# A helical minibinder against the flagellar secretion chaperone FliS

The starting design is an 83-residue, three-helix minibinder modelled against FliS, a chaperone that escorts flagellin for export. All structures and binding outcomes described here are computed, and none has been measured.

Target sequence: MNPYARPAAYRESSVLTASPEQLVVMLYDGALRFLRQTEAAFGEGAWKHGGDRLTRAEAIVDELLATLNMDAGELAERLQAIYVYCKRQMIEARLERDADKLRTVIRLLDDLRDAWAQLAAGSQPGGTTPGGGGSLPPMVA

Starting design: MSAEELLEALVEFAEELQELEEAAEENGEDIDDEAYAELMDQFLEIFREYRRARRRGGRRGRRREEEEEEILLEALDRLRRRR

Predicted complex (target, then binder):
């Protein structure tokens, strides 16, 4: 028997992770995790480790910025402004070793993550959502 | 790889990330930070390829994009009001 054949309940978990909106949420979760690790490392004076984690967070934000389709109008422009602001804050946080700037980025990305998570929940079969739109994320790509 | 094949690969990495988190929770342990970082790096790499593959087919879904845009713009307006 194939050991990877799983019960239907486990399959539902796989379907949840298959949602395109959930994939974007996972990018945000990764960035947030790396940023929290950076914050902790800077608080301990572990600058090399903090710098490594910050670089990983920057790479995720760079990819999110690269997903924007500027022909998509106002959404792309507003997301771009937020991502550019976050990148600036992360650069300054690295140079000044400033945890407050990291906390600002964390709050912004966490709020955006919540918006994507709400969209992801609305895309799931059987979910109840105020938004009512079971559609793929724009990816703004 | 096609966008669909890349999406399947993304799902596999997403499942591995979830399994790592679930295992840590079940054992009462912290997530292995290095394992997480490696999986996340791979996820990001495949996501980049997926994004580029999706972009090749940019002729579809314009109406759908507009509906999703409205939802996200409202969320962004809420963020601006508070921050």
């Amino acid at each position: 028997m194939n050991p990877y054949a799983r019960p239907a309940a486990y399959r539902e978990s796989s379907v949840l992770t298959a949602s395109p909106e959930q994939l974007v949420v996972m990018l945000y979760d990764g960035a947030l995790r790396f940023l929290r690790q950076t914050e902790a490392a800077f608080g301990e004076g572990a600058w090399k480790h903090g710098g490594d984690r910050l670089t990983r967070a920057e790479a995720i934000v760079d990819e999110l910025l690269a997903t924007l389709n500027m022909d998509a109008g106002e959404l792309a422009e507003r997301l771009q402004a937020i991502y550019v602001y976050c990148k600036r804050q992360m650069i300054e946080a690295r140079l000044e070793r400033d945890a407050d700037k990291l906390r600002t980025v964390i709050r912004l990305l966490d709020d955006l993550r919540d918006a994507w998570a709400q969209l992801a929940a609305g895309s799931q079969p059987g979910g109840t959502t105020p938004g009512g739109g079971g559609s793929l994320p724009p990816m703004v790509a | 790889m096609s966008a669909e094949e890349l999406l399947e690969a993304l799902v596999e990495f997403a499942e591995e990330l979830q399994e790592l988190e679930e295992a840590a929770e079940e054992n009462g342990e912290d997530i292995d930070d290095e394992a997480y970082a490696e999986l996340m790096d791979q996820f990001l790499e495949i996501f980049r390829e997926y994004r580029r593959a999706r972009r090749r087919g940019g002729r579809r879904g314009r109406r759908r994009e507009e509906e999703e845009e409205e939802i996200l713009l409202e969320a962004l307006d809420r963020l601006r009001r508070r921050r």

The binder's first helix sets Leu10 against FliS Leu23, and Ala14 and Leu17 against FliS Met26. Its second helix lays Met40, Phe43, Leu44 and Phe47 across a largely hydrophobic surface that includes FliS Leu27, Phe34 and Ile60, with salt bridges to FliS Arg53, Arg56 and Glu63 alongside. The third helix brings Ile71, Leu72, Leu76 and Leu79 to another patch, around FliS Leu75, Leu112, Trp116 and Leu119.

Each variant is made from the best design so far and compared with it. Replacements always refer to the binder, and target residues are labelled as belonging to FliS or the target.

## Glu65Gly

With Glu65Gly, the design is more likely to bind, by the model. Neither residue holds a lasting contact with FliS from this position in the loop before the third helix. Elsewhere, Leu79 gains FliS Leu108 and Val11 loses FliS Ala18. Glycine may let the loop turn more easily, though the contacts do not establish a cause. The replacement is carried forward.

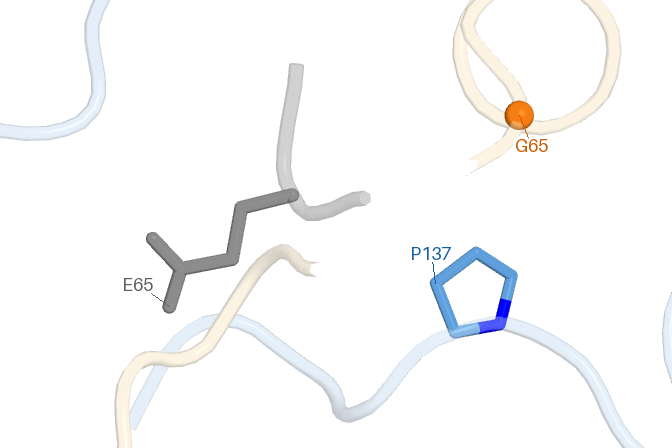
Glu65Gly near FliS Pro137, with the old binder laid onto the new pose, the old side chain in gray, the new residue in orange and target residues in blue. Each close-up shows one of several predicted models, with close polar atoms joined by dashes; the text counts only contacts that most of the models share.

## Arg63Tyr

Arg63Tyr leaves predicted binding about the same. This loop position makes no consistent contact as arginine or tyrosine, so the aromatic ring apparently finds nothing useful to cover. The binder repositions and Leu73 loses FliS Glu74. Arg63 stays.

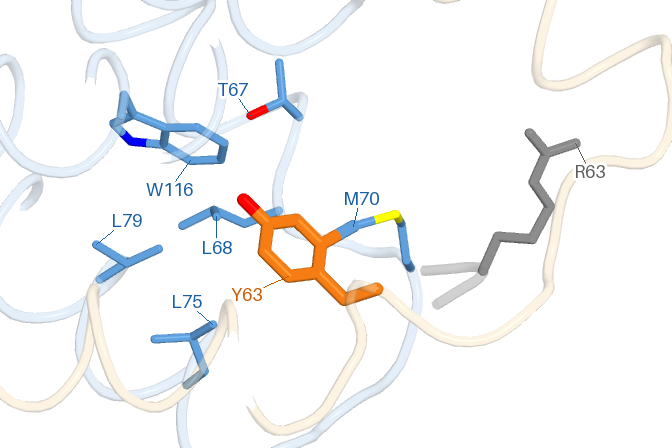
Arg63Tyr near FliS Thr67, Leu68, Met70 and Trp116, with the old binder laid onto the new pose.

## Glu12Ser/Arg54Lys

Glu12Ser/Arg54Lys comes out level in the prediction. Position 12, in the first helix, has no stable partner before or after. In the second helix, Arg54 only grazes FliS Pro20 and lysine loses that touch, while Tyr36 loses FliS Phe34. Both replaced residues seem peripheral, and neither change is kept.

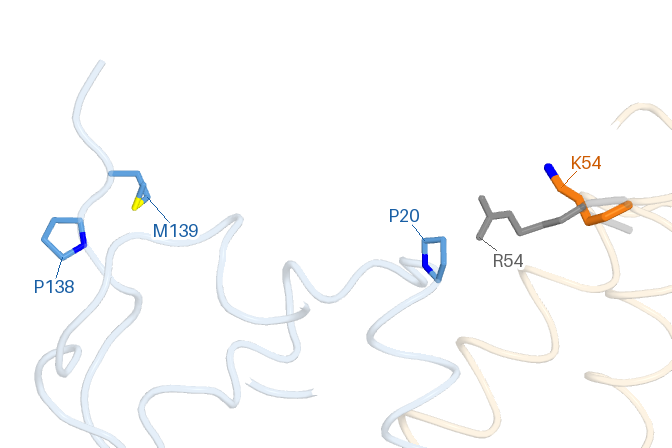
Arg54Lys with FliS Pro20, Pro138 and Met139.

## Ala37Trp/Arg62Glu

Ala37Trp/Arg62Glu is predicted to impair binding severely. In the second helix, Ala37 fits against FliS Phe34 and Arg56. Tryptophan lies against FliS Arg53 and Arg56 instead, and the binder moves, with Asp33 gaining a salt bridge to FliS Arg53. Loop position 62 has no regular contact either way. A ring too large for the alanine's space is a plausible cause, but the accompanying charge reversal could contribute. The pair is dropped.

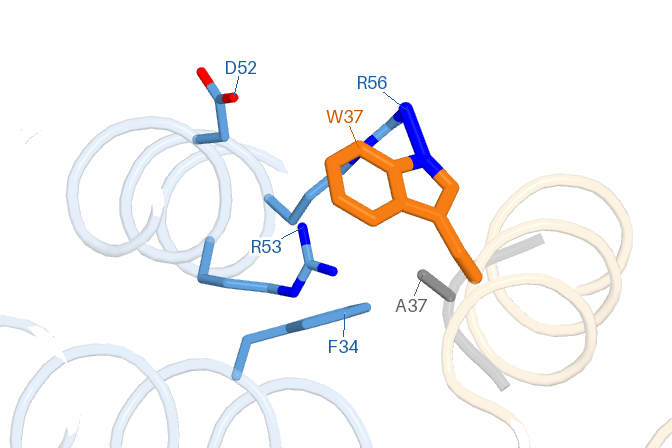
Ala37Trp with FliS Phe34, Asp52, Arg53 and Arg56.

## Arg62Ile/Leu79Met

The model finds Arg62Ile/Leu79Met about as likely to bind as the best design so far. Loop position 62 still has no partner. In the third helix, Met79 meets the same FliS Leu108, Asp111 and Leu112 as leucine, as one might expect of a flexible hydrophobic chain of similar size. Neither replacement is adopted.

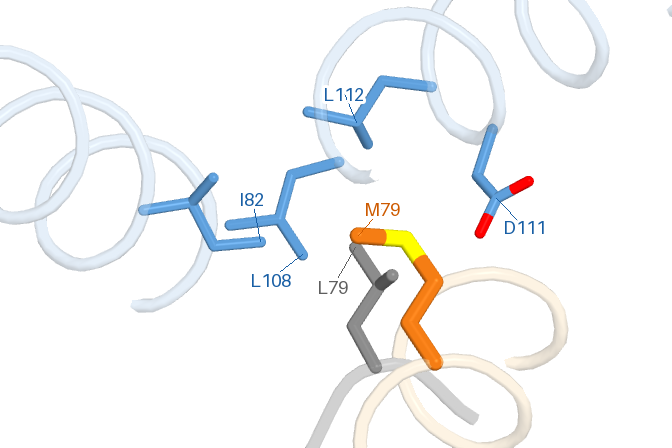
Leu79Met with FliS Ile82, Leu108, Asp111 and Leu112.

## Glu68Tyr

Glu68Tyr comes out behind in the prediction. Glu68, early in the third helix, rests against FliS Leu119. Tyrosine keeps that contact and also meets FliS Glu21, forming a hydrogen bond, while the binder changes position. The added contacts do not explain the decline, although making room for the ring may disturb the wider fit. Glu68 is retained.

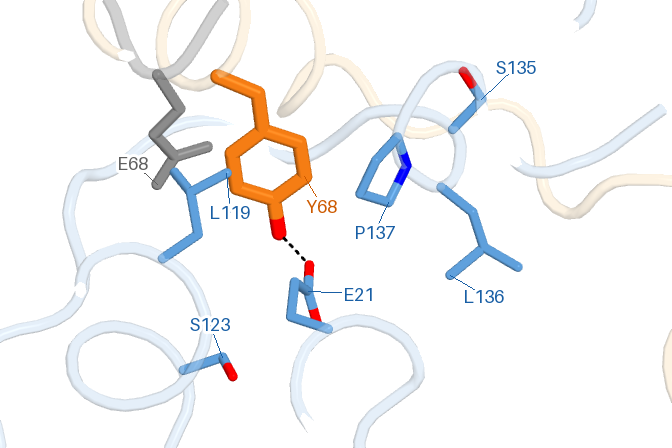
Glu68Tyr with FliS Glu21, Leu119, Ser123 and Leu136.

## Glu4Val/Leu73Tyr

Glu4Val/Leu73Tyr has little effect on predicted binding. Position 4, in the first helix, stays out of the interface. In the third, Leu73 touches FliS Glu74 and Leu75, whereas tyrosine lies against FliS Leu75 and Arg78 and hydrogen-bonds to the former's backbone. Leu72 loses FliS Ala115 and Leu76 loses FliS Leu112, which may offset the gain. The pair is set aside.

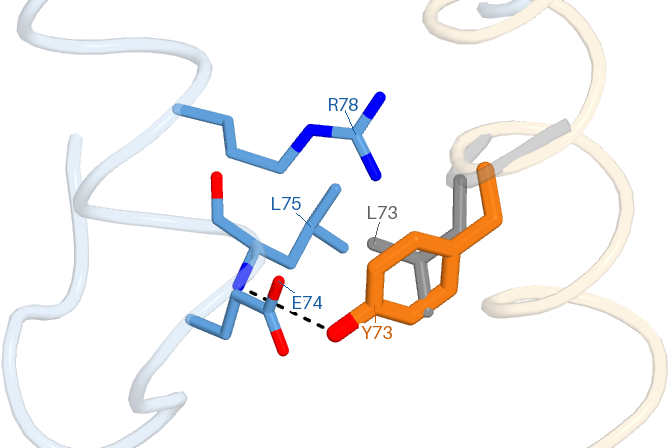
Leu73Tyr with FliS Glu74, Leu75 and Arg78.

## Leu17Thr/Leu79Ser

Leu17Thr/Leu79Ser makes the design less likely to bind, by the model. Thr17 preserves the first helix's contact with FliS Met26. Ser79 hydrogen-bonds to FliS Asp111 but no longer reaches the target's Leu108 and Leu112. The binder shifts, and Met40 loses FliS Ile60. A small polar group probably compensates poorly for lost hydrophobic coverage, though threonine may share the cost. Both leucines remain.

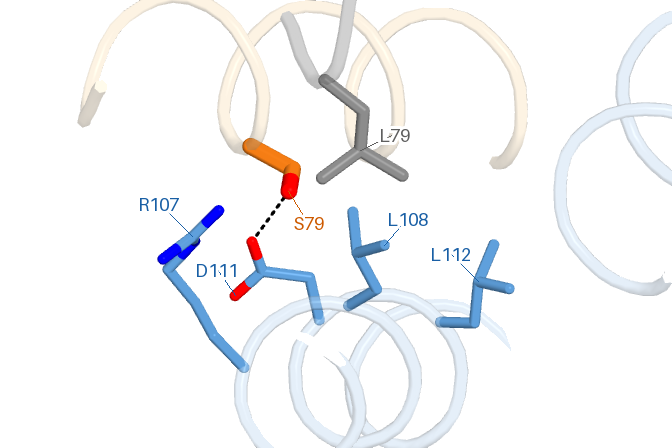
Leu79Ser with FliS Arg107, Leu108, Asp111 and Leu112.

## Leu7Asn/Arg48Lys

Leu7Asn/Arg48Lys is predicted to improve binding. In the first helix, Leu7 contacts FliS Leu23. As the binder resettles, asparagine instead meets the target's loop at Thr17 and Ala18, hydrogen-bonding to the Ala18 backbone. In the second helix, Lys48 lies against FliS Glu63 as arginine did. An amide suits exposed backbone and is an attractive explanation, but the two effects are not separated. Both replacements join Gly65 in the best design so far.

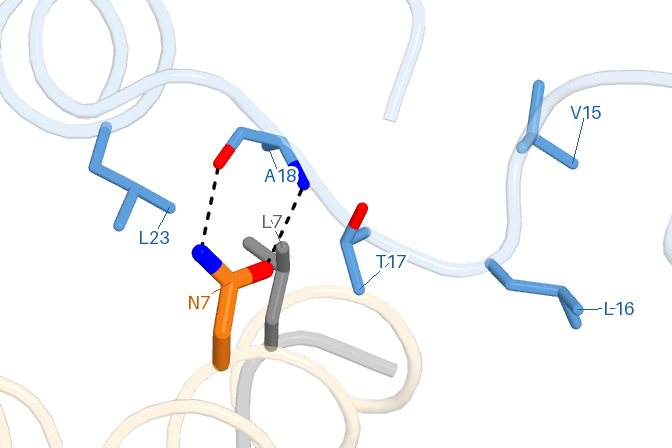
Leu7Asn with FliS Leu16, Thr17, Ala18 and Leu23.

## Ile71Val

Predicted binding hardly changes with Ile71Val. One carbon shorter, valine keeps the third helix in touch with FliS Gln118 and Leu119 but loses FliS Ala115. That contact appears dispensable. Ile71 stays.

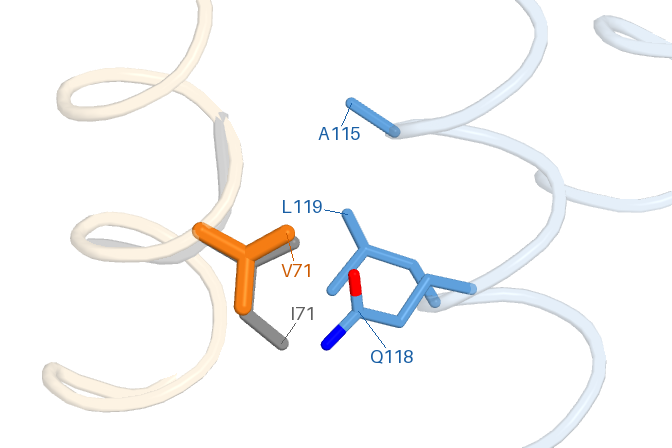
Ile71Val with FliS Ala115, Gln118 and Leu119.

## Leu76Tyr/Leu79Tyr

Leu76Tyr/Leu79Tyr draws even in the prediction. In the third helix, Tyr76 keeps FliS Arg78 but trades the target's Leu79 and Leu112 for Ile82. Tyr79 keeps FliS Leu108 and trades the target's Asp111 and Leu112 for Ile82 and Tyr85. The rings seem to find different but comparable hydrophobic surface. They are not carried forward.

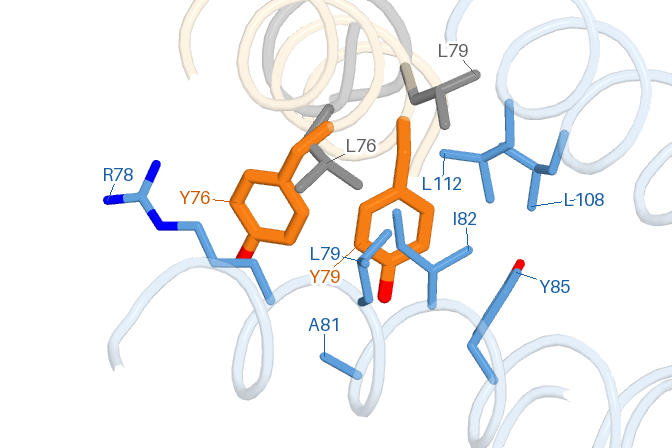
Leu76Tyr/Leu79Tyr with FliS Arg78, Ile82, Tyr85, Leu108 and Leu112.

## Phe47Leu/Arg82His

Phe47Leu/Arg82His falls far behind in the prediction. From the second helix, Phe47 spans FliS Leu23, Leu27, Glu63 and Thr67, while leucine reaches only the target's Leu27 and Glu63. At the end of the third helix, histidine forfeits Arg82's salt bridge to FliS Asp111. The binder moves, and Asn7 loses its backbone hydrogen bond. Either the reduced coverage or the missing charge could be responsible, and both replacements are discarded.

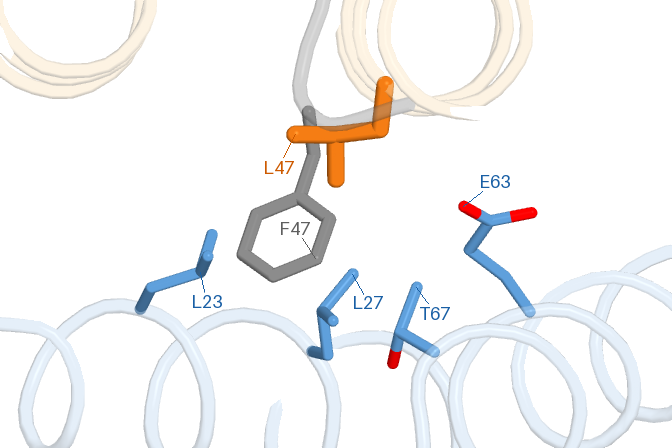
Phe47Leu with FliS Leu23, Leu27, Glu63 and Thr67.

## Arg55Ile

By the model, Arg55Ile makes binding neither more nor less likely. Arg55, late in the second helix, hydrogen-bonds to the backbone of FliS Ala66. Isolatedly replacing it with isoleucine removes that contact, which suggests that the bond contributes little, perhaps because water can substitute for it. Arg55 is left in place.

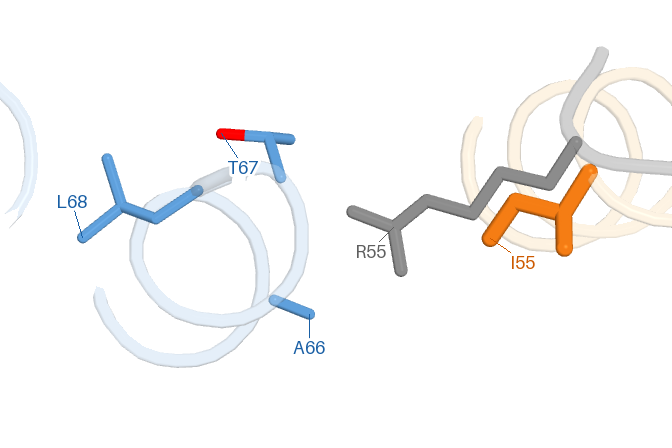
Arg55Ile with FliS Ala66, Thr67 and Leu68.

## Arg51Ala

Arg51Ala is predicted to impair binding sharply. One turn earlier in the second helix, Arg51 forms a salt bridge with FliS Glu63 and lies along FliS Ala66 and Thr67. Alanine only brushes the threonine. Asn7 also loses its hydrogen bond, and Glu68 approaches the similarly charged FliS Glu21. This single replacement shows that the prediction depends on Arg51, probably for both its charge and its reach. The arginine stays.

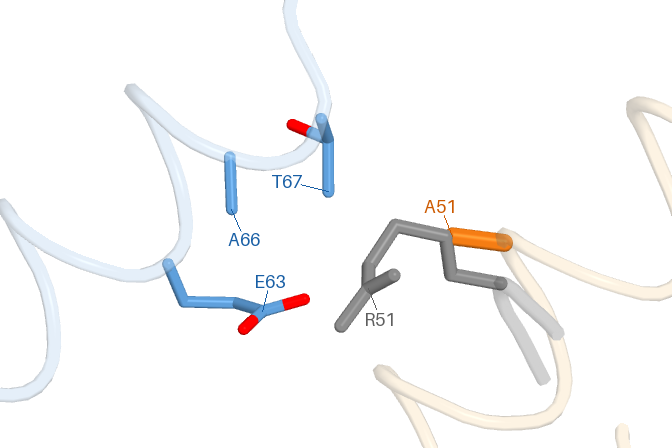
Arg51Ala with FliS Glu63, Ala66 and Thr67.

## Ala14Ile/Leu79Ile

With Ala14Ile/Leu79Ile, the design is far less likely to bind, by the model. Both positions keep their partners: FliS Met26 for Ile14 in the first helix, and FliS Leu108, Asp111 and Leu112 for Ile79 in the third. However, Asn7 loses FliS Ala18 and Met40 loses FliS Leu27. Position 79 has tolerated methionine and tyrosine, so crowding at position 14 is a reasonable suspicion, although a branched isoleucine could fit poorly at either site. Neither is kept.

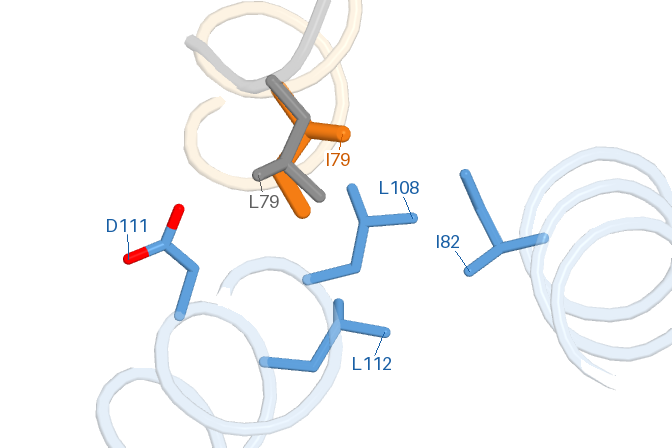
Leu79Ile with FliS Ile82, Leu108, Asp111 and Leu112.

## Val11Tyr/Lys48His

Val11Tyr/Lys48His comes out far behind in the prediction. In the first helix, Val11 sits against FliS Thr17 and Ala18, but tyrosine meets FliS Val15 instead. In the second, histidine makes only a glancing contact with FliS Glu63, which lysine lay against. The binder shifts, Asn7 loses its hydrogen bond and Ala14 leaves FliS Met26. Bulk beside the target's loop and a weaker charge beside its glutamate are both plausible causes. The variant is dropped.

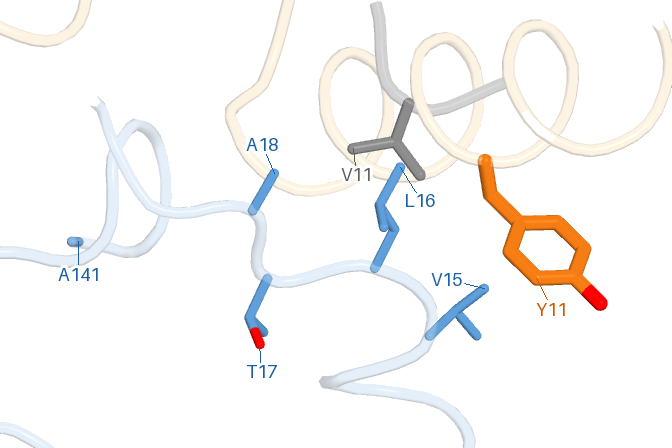
Val11Tyr with FliS Val15, Leu16, Thr17 and Ala18.

## Asp33Glu/Arg80Glu

Asp33Glu/Arg80Glu comes out ahead in the prediction. Early in the second helix, Glu33 preserves aspartate's salt bridge to FliS Arg33 and hydrogen bond to FliS Gln37. In the third helix, Arg80 places a positive charge near FliS Arg78, and glutamate turns that encounter into a salt bridge. The binder's Arg83 also gains FliS Tyr85. Exchanging repulsion for attraction is the likeliest explanation, though it is not tested alone. Both replacements are carried forward.

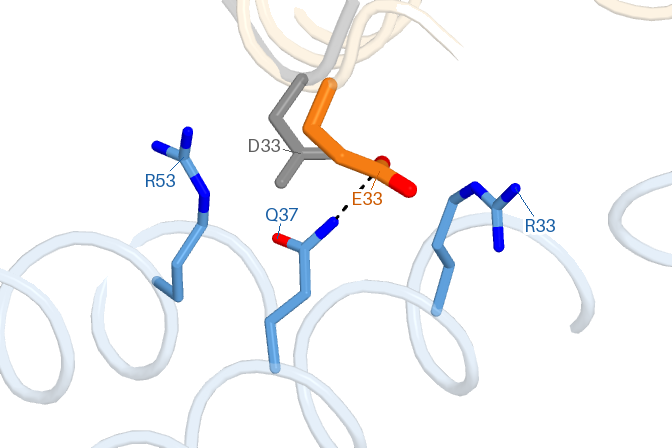
Asp33Glu with FliS Arg33, Gln37 and Arg53.

## Ile71Val/Leu73Gln

Ile71Val/Leu73Gln leaves the predicted outcome essentially unchanged. In the third helix, Val71 this time keeps FliS Ala115, Gln118 and Leu119. Gln73 retains leucine's contact with FliS Leu75 and adds a hydrogen bond to FliS Arg78. As with Tyr73, Leu72 loses FliS Ala115 and Leu76 loses FliS Leu112, possibly cancelling the polar gain. The pair is not adopted.

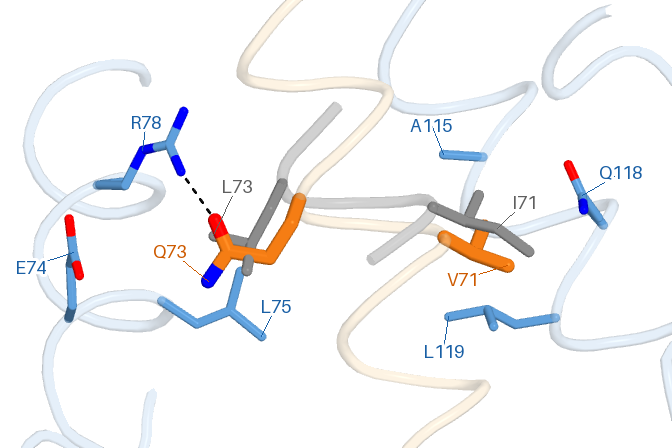
Ile71Val/Leu73Gln with FliS Leu75, Arg78, Ala115, Gln118 and Leu119.

## Phe43Tyr/Ile71Val

Phe43Tyr/Ile71Val is predicted to bind about as well as the best design so far. In the second helix, tyrosine keeps phenylalanine's contacts with FliS Met26 and Leu27, and adds contact with FliS Leu23 and a hydrogen bond to its backbone. Val71 keeps its partners, while Leu76 loses FliS Leu112. Burying a hydroxyl may cost about what its bond returns. Phe43 and Ile71 remain.

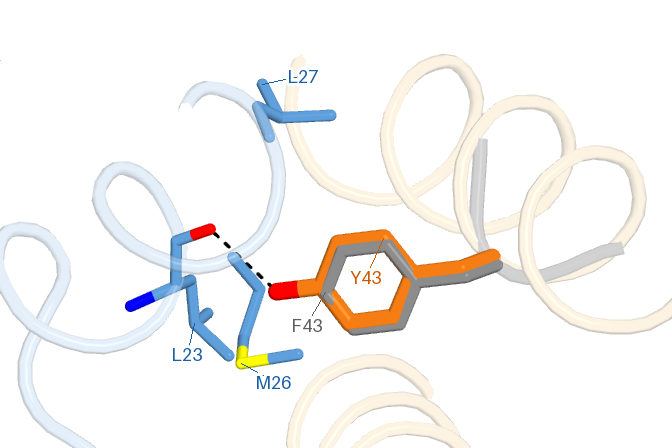
Phe43Tyr with FliS Leu23, Met26 and Leu27.

## The resulting design

The best design overall carries Leu7Asn/Asp33Glu/Arg48Lys/Glu65Gly/Arg80Glu. It comes out far ahead of the starting design in the prediction, and its interface is modelled with confidence.

Final design: MSAEELNEALVEFAEELQELEEAAEENGEDIDEEAYAELMDQFLEIFKEYRRARRRGGRRGRRRGEEEEEILLEALDRLERRR

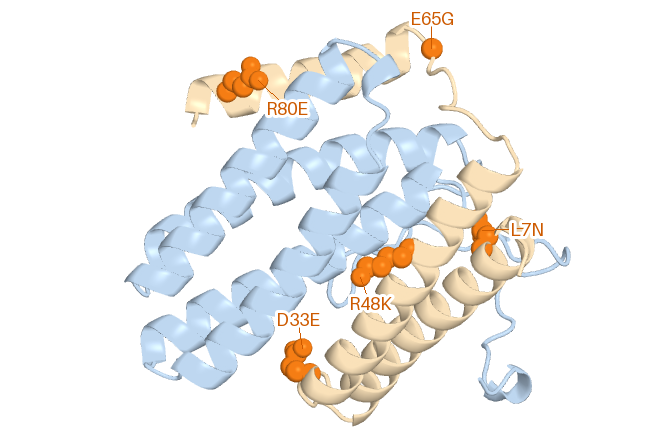
The whole final complex, with FliS in pale blue, the binder in pale orange and side chains that differ from the start as orange spheres.

## What the predictions favor against FliS

Along the second helix, the predictions favor hydrophobic side chains at 40, 43, 44 and 47, covering the surface around FliS Leu27 and Ile60, with charged partners beside them. The clearest requirement is Arg51, whose long, positive side chain reaches FliS Glu63. Lysine suits position 48, and acidic residues at 33, 34 and 41 match FliS Arg33, Arg53 and Arg56.

On the first helix, the favored arrangement has Asn7 bonded to the FliS Ala18 backbone, with compact Val11 and Ala14 nearby. On the third, Leu72, Leu76 and Leu79 cover the target's hydrophobic patch, Glu80 pairs with FliS Arg78, and Arg82 pairs with FliS Asp111. Positions 71 and 73 allow some variety, and glycine is favored at loop position 65.

The predictions argue against Arg51Ala and Glu68Tyr, each tested alone. Paired replacements suggest more tentative cautions: bulk at 11, 14 or 37, a smaller residue at 47, small polar residues at 17 or 79, and histidine in place of the positive charges at 48 or 82. An extra hydrogen bond is no assurance of better predicted binding here, especially when hydrophobic contacts are lost alongside it.